Minibinder design against bacterial DinB

The target was the bacterial damage-inducible protein DinB, possibly represented by a single domain. Its binding site combined helical residues (H48, T52, E55, M56, R59, F119, I123, R126, H127 and H130), strand residues (D109, M113, Q114 and W115) and loop residues (V69, Y111 and G112).

Target sequence: MYRTIDEFLTDWKMESDSTYKVLQALTDESLGQAVSPQDRTLGEIAWHIVTTLHEMMSRTGLVFDAPKVDEPVPSSAQTIAERYRQASEAMVEAIRQQWTDEMLQETNDMYGMQWTKAFTLSILIRHEIHHRGQMTVLMRQAGLRLPGVYGPSRDEM

Starting minibinder, 64 residues: SNGKLAEEMTEEEQRATLKPPFFEFIAGIAAEQTAARIEDPGVTEKQRENLRTRLRLIKEEYGL

Every structure and outcome here was computed, with binding judged from models of the complex and never measured. At each step a script made one or two replacements in the parent, meaning the best binder up to that point.

Step 1. S1N and F25Y were made together. Binder S1 grazed target D109, while F25, in helix 2, lay against target R126, H127 and H130. For this binder, the pair was predicted to hinder binding, and the parent was kept. N1 had no stable contact, and Y25 retained the histidines but lost R126. The added hydroxyl may have fitted poorly, although the two effects could not be separated.

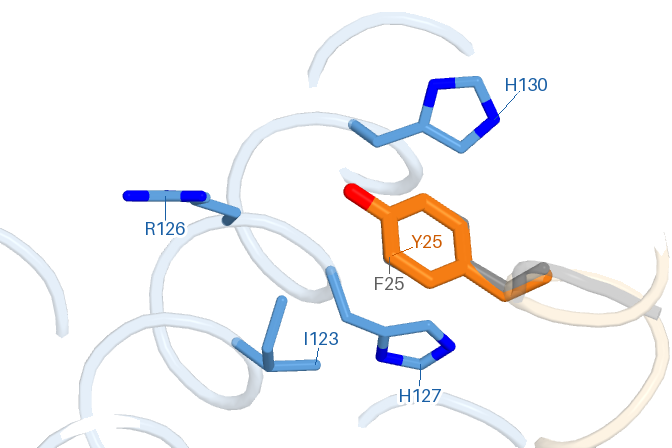
F25Y beside target I123, R126, H127 and H130, with the old side chain in gray, the new one in orange and target residues in blue. Here and below, any dashes link polar atoms that lie close in one sampled model; the discussion ignores those that don't recur across predictions.

Step 2. P20S replaced a loop proline that rested on target Y111. For this variant, the predicted affinity held steady, so the parent stayed. S20 hydrogen-bonded to target E55, and binder Q33 gained a hydrogen bond to target W115. The polar contacts may have just offset the lost packing.

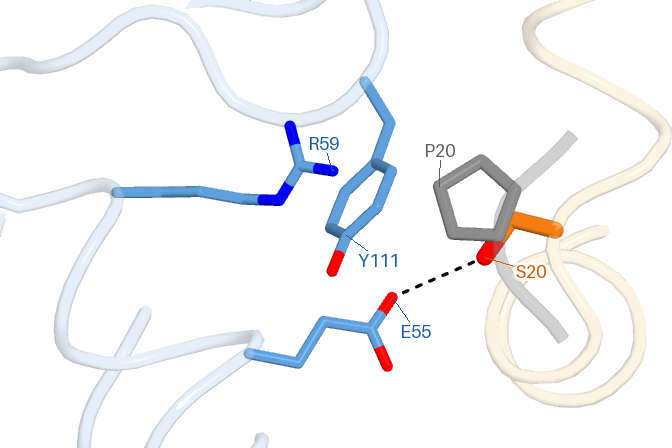
P20S with target E55, R59 and Y111.

Step 3. F22A removed a helix 2 ring that contacted target T52, M56, Y111, I123 and H127. The predicted binding call was a gain, and the variant became the parent. The A22 backbone hydrogen-bonded to target E55 and binder R54 settled against target G112, although binder A6 lost its backbone hydrogen bond to G112. Despite its many contacts, the ring may have been too bulky to let the helix sit well.

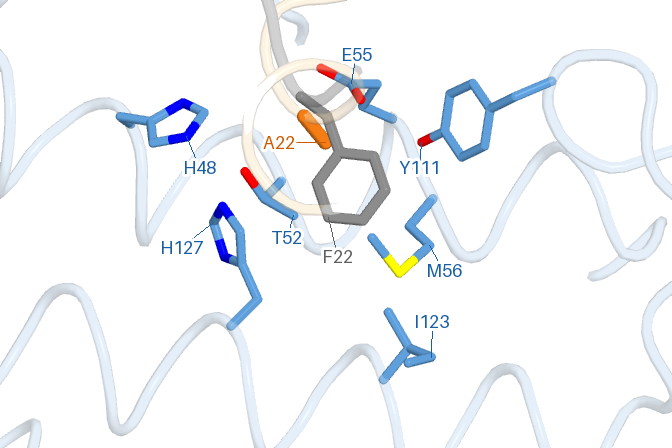
F22A with target H48, T52, E55, M56, Y111, I123 and H127.

Step 4. G3F put a ring on a loop position that had only brushed target D109. The modelled result was parity with the parent, which was retained. F3 lay against D109, but an aromatic ring probably had little to gain from a charged carboxylate.

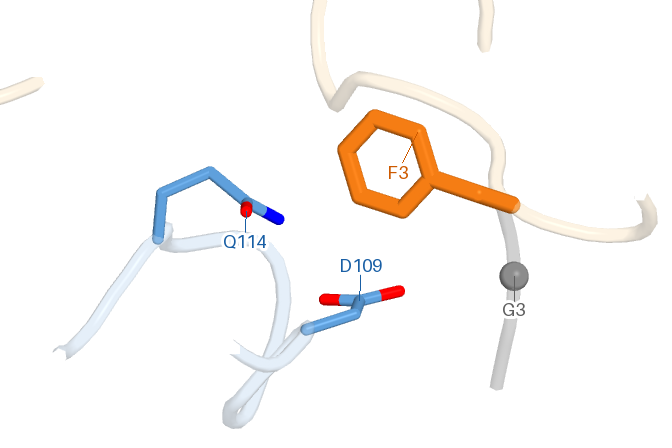
G3F with target D109 and Q114.

Step 5. P20S was combined with I26F. In this parent, P20 touched target E55, R59 and Y111, and I26, in helix 2, touched target Y111 and W115. The predicted interface was better than the parent's, and both replacements were carried forward. S20 hydrogen-bonded to E55 and stayed against Y111, while F26 additionally reached target M113. The bond from binder A6 to target G112 returned, and the A22 bond and R54 packing from step 3 disappeared. The ring plausibly filled this hydrophobic patch more fully, but neither replacement was tested alone on this parent.

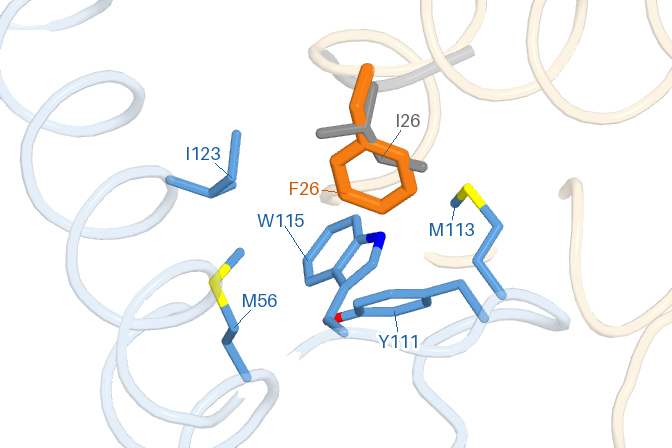
I26F with target M56, Y111, M113, W115 and I123.

Step 6. F23S exchanged a helix 2 ring lying on target Y111 for a small polar side chain. The replacement was predicted to hinder binding severely and was discarded. The variant could not be placed on the target with confidence, so its contacts were unknown. F23 may have anchored the interface through Y111, supported the binder's own fold, or both.

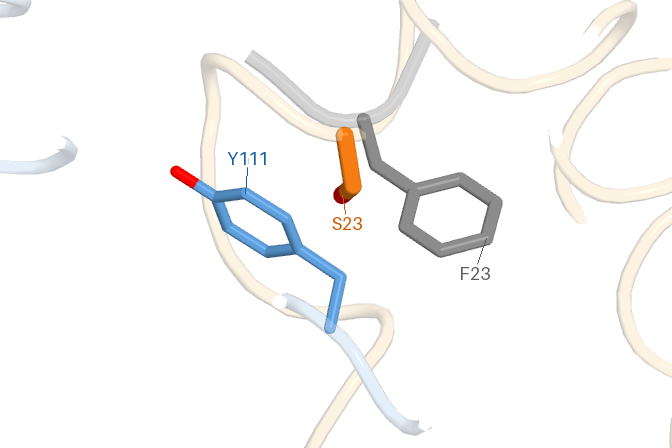
F23S with target Y111.

Step 7. F25E introduced a negative charge where the ring contacted target I123, R126, H127 and H130. The predicted affinity declined sharply, and the parent stood. E25 hydrogen-bonded to target H48, H127 and H131, but the binder shifted. Its A22 and F26 found new packing, while L5 left target D109 and A6 left target G112. The new bonds apparently could not repay the loss of the ring's broad contact and the original seating.

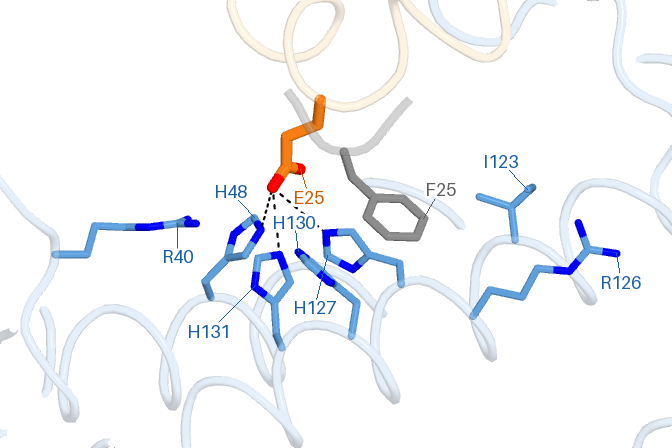
F25E with target R40, H48, I123, R126, H127, H130 and H131.

Step 8. F26L substituted an aliphatic side chain for the ring touching target Y111, M113 and W115. The computed binding call was no change, and F26 was kept. L26 held Y111 and W115 but not M113. Binder F25 lost target I123, and binder E24 formed a salt bridge with target R40. A sizeable hydrophobic residue seemed sufficient here, though the salt bridge may have masked a cost.

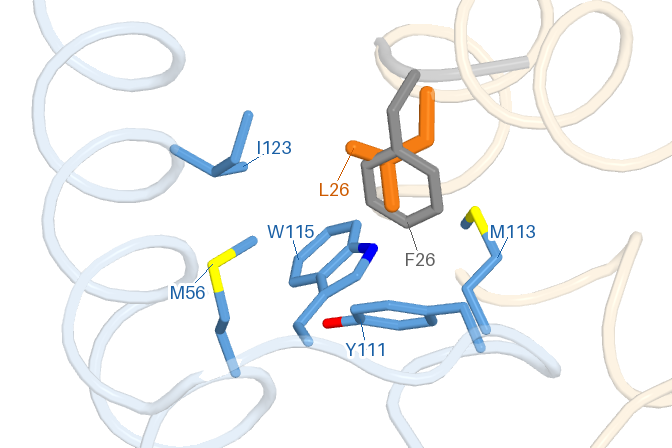
F26L with target M56, Y111, M113, W115 and I123.

Step 9. P21T replaced the loop proline just before helix 2, which sat against target V69. The modelled result was a loss relative to the parent, so P21 remained. T21 only skimmed V69 and target H48. Proline probably offered both a nonpolar contact and a rigid entry into the helix.

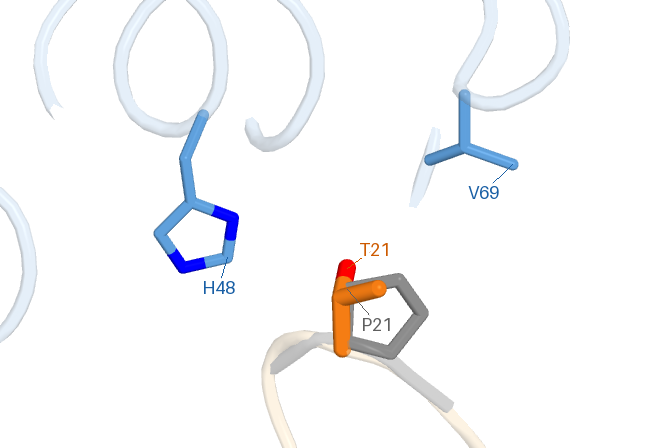
P21T with target H48 and V69.

Step 10. F25Y was made alone, at the ring contacting target I123, R126, H127 and H130. The predicted interface was worse than the parent's, and the replacement was dropped. Y25 kept the arginine and both histidines but lost I123. As step 1 had hinted, the extra hydroxyl probably disturbed the ring's fit.

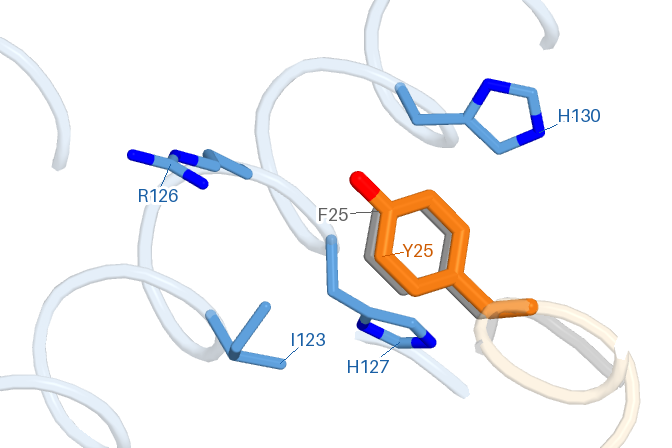
F25Y with target I123, R126, H127 and H130.

Step 11. F25V put a short, branched side chain in place of the ring spanning target I123, R126, H127 and H130. This was predicted to hinder binding, and F25 stayed. V25 reached only H127. A backbone hydrogen bond from binder P21 to target H48 and the salt bridge from binder E24 to target R40 did not compensate. Hydrophobicity without the ring's reach appeared insufficient.

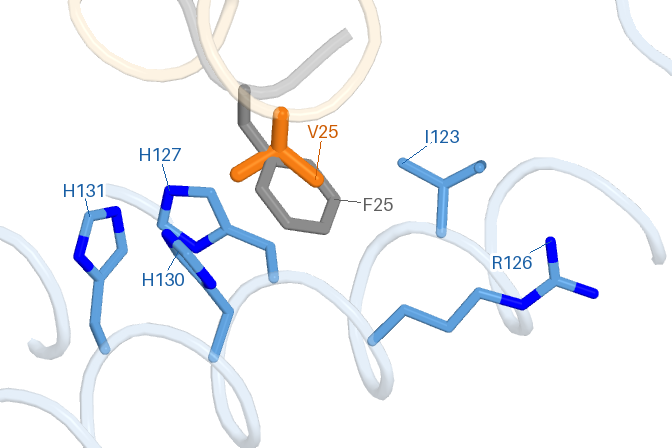
F25V with target I123, R126, H127, H130 and H131.

Step 12. K4L was paired with A22G. Loop residue K4 grazed target D109 and G112, and A22 lightly touched target H48, E55, M56, Y111 and H127. The predicted affinity fell steeply, and neither replacement was kept. L4 made the same faint contacts, G22 brushed only H48, and binder F25 lost target I123. Glycine may have loosened helix 2, and leucine removed a positive charge near D109, but their shares of the loss were unknown.

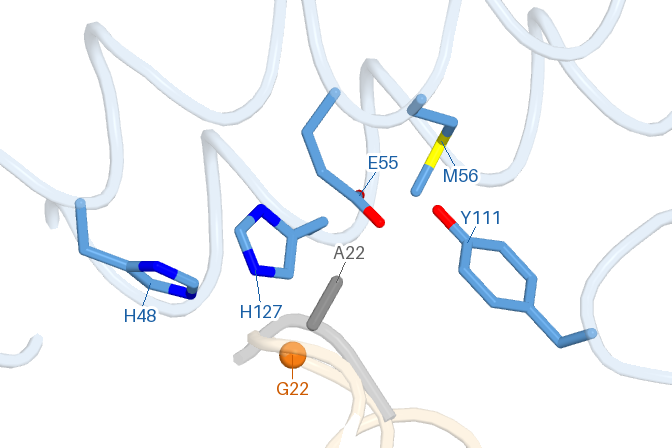
A22G with target H48, E55, M56, Y111 and H127.

Step 13. A6V was made with F26I. Loop residue A6 lay on target G112 and shared a backbone hydrogen bond with it, while F26 contacted target Y111, M113 and W115. The computed binding call was a large loss, leaving the parent in place. V6 still touched G112 but lacked the bond, and I26 lost M113. Binder R54 gained contact with G112, but L5 came away from target D109 and Q114, and T17 from Y111. Valine may have pried the loop off the target, although the effect of I26 could not be excluded.

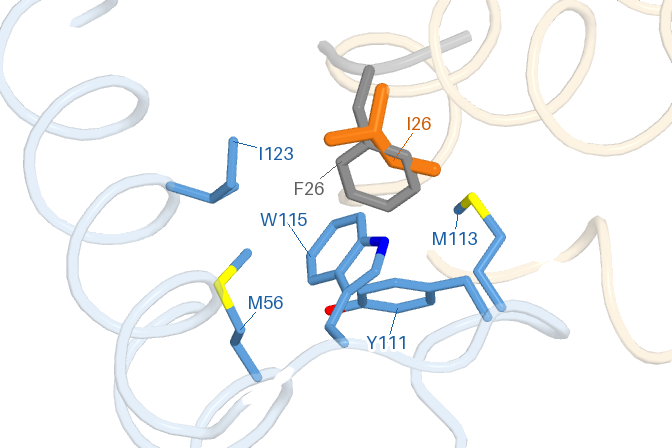
F26I with target M56, Y111, M113, W115 and I123.

Step 14. K4H changed the lysine that grazed target D109 and G112. The modelled result was a loss relative to the parent, which was retained. H4 touched the same residues just as lightly, so the contacts did not explain the outcome. Histidine is mostly neutral and may have given up a longer-range attraction to D109.

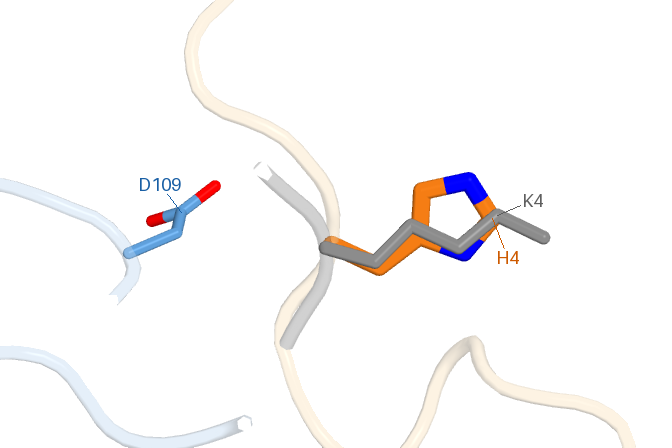
K4H with target D109.

Step 15. R54E reversed the charge of a helix 3 residue that hydrogen-bonded to the backbone of target Y111. The predicted interface was worse than the parent's, and the variant was set aside. E54 only brushed target Y111 and G112. Binder residues 20 to 22 gained contacts with target E55 and R59, but L5 lost target D109 and Q114, and A6 lost its bond to G112. Glutamate cannot normally donate a hydrogen bond to a backbone carbonyl, which may explain the decline.

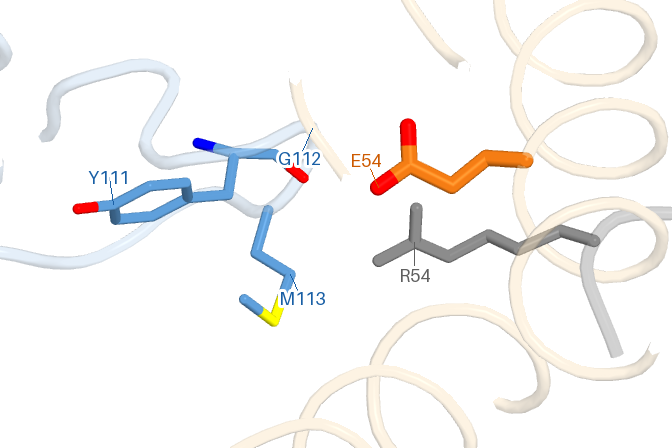
R54E with target Y111, G112 and M113.

Step 16. A6N was combined with T17W. A6 was packed against and backbone-bonded to target G112, and T17, in helix 1, touched target Y111. The pair was predicted to hinder binding greatly and was not adopted. W17 contacted target D109 as well as Y111, but N6 merely skimmed D109 and G112, and binder L5 lost target Q114. Hydrogen bonds appeared from binder A22 to target E55 and from binder Q33 to target W115. Either larger side chain could have displaced the N-terminal loop.

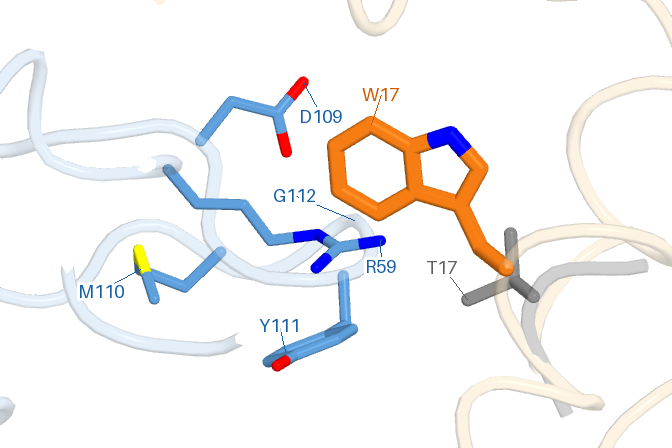
T17W with target R59, D109, M110, Y111 and G112.

Step 17. R54Y placed an aromatic residue where arginine hydrogen-bonded to the backbone of target Y111. The predicted affinity improved, and the variant became the parent. Y54 preserved that bond, binder P21 and A22 engaged target E55, and binder Q33 hydrogen-bonded to target W115. Those additional contacts had also arisen in variants that fared worse, so they were an incomplete explanation. Unlike glutamate, tyrosine could still act as a donor, and its greater rigidity compared with arginine may have helped.

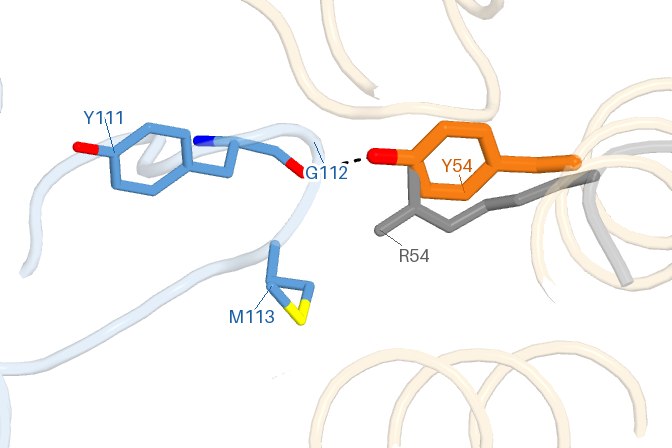
R54Y with target Y111, G112 and M113.

The best design overall carried P20S, F22A, I26F and R54Y. It was predicted to bind far better than the starting design, with a confidently modelled interface.

Final sequence: SNGKLAEEMTEEEQRATLKSPAFEFFAGIAAEQTAARIEDPGVTEKQRENLRTYLRLIKEEYGL

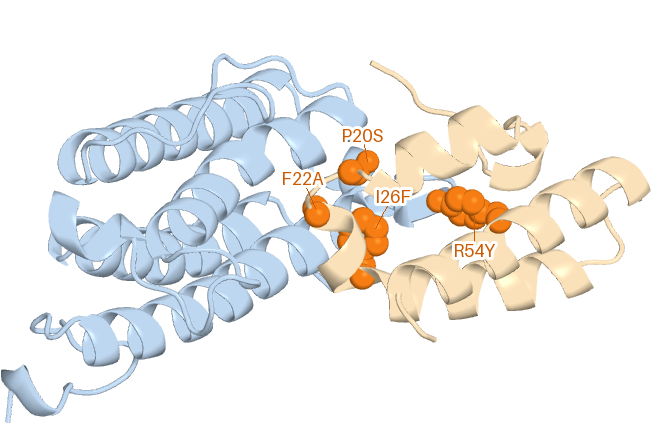
The whole final complex, with the target in pale blue, the binder in pale orange and side chains that differ from the start as orange spheres.

The predictions favored a binder that surrounded target Y111 and covered the surfaces on either side, mainly with helix 2. They favored phenylalanine at binder position 23 against Y111, and at 25 across target I123, R126, H127 and H130, where tyrosine, valine and glutamate all fared worse. Position 26 suited phenylalanine or leucine against target Y111 and W115. Position 22 did better with alanine than with a ring, and position 21 preferred proline to threonine beside target V69.

Around the target's Y111 and G112 loop, the models favored a hydrogen-bond donor at binder position 54, with tyrosine ahead of arginine, and lysine over histidine at 4. Keeping A6 small and avoiding glycine at 22 also looked prudent, though that evidence came only from paired replacements. The predictions argued against acidic residues at 25 or 54, and against trading the rings at 23 or 25 for small side chains, even where new polar contacts appeared in return.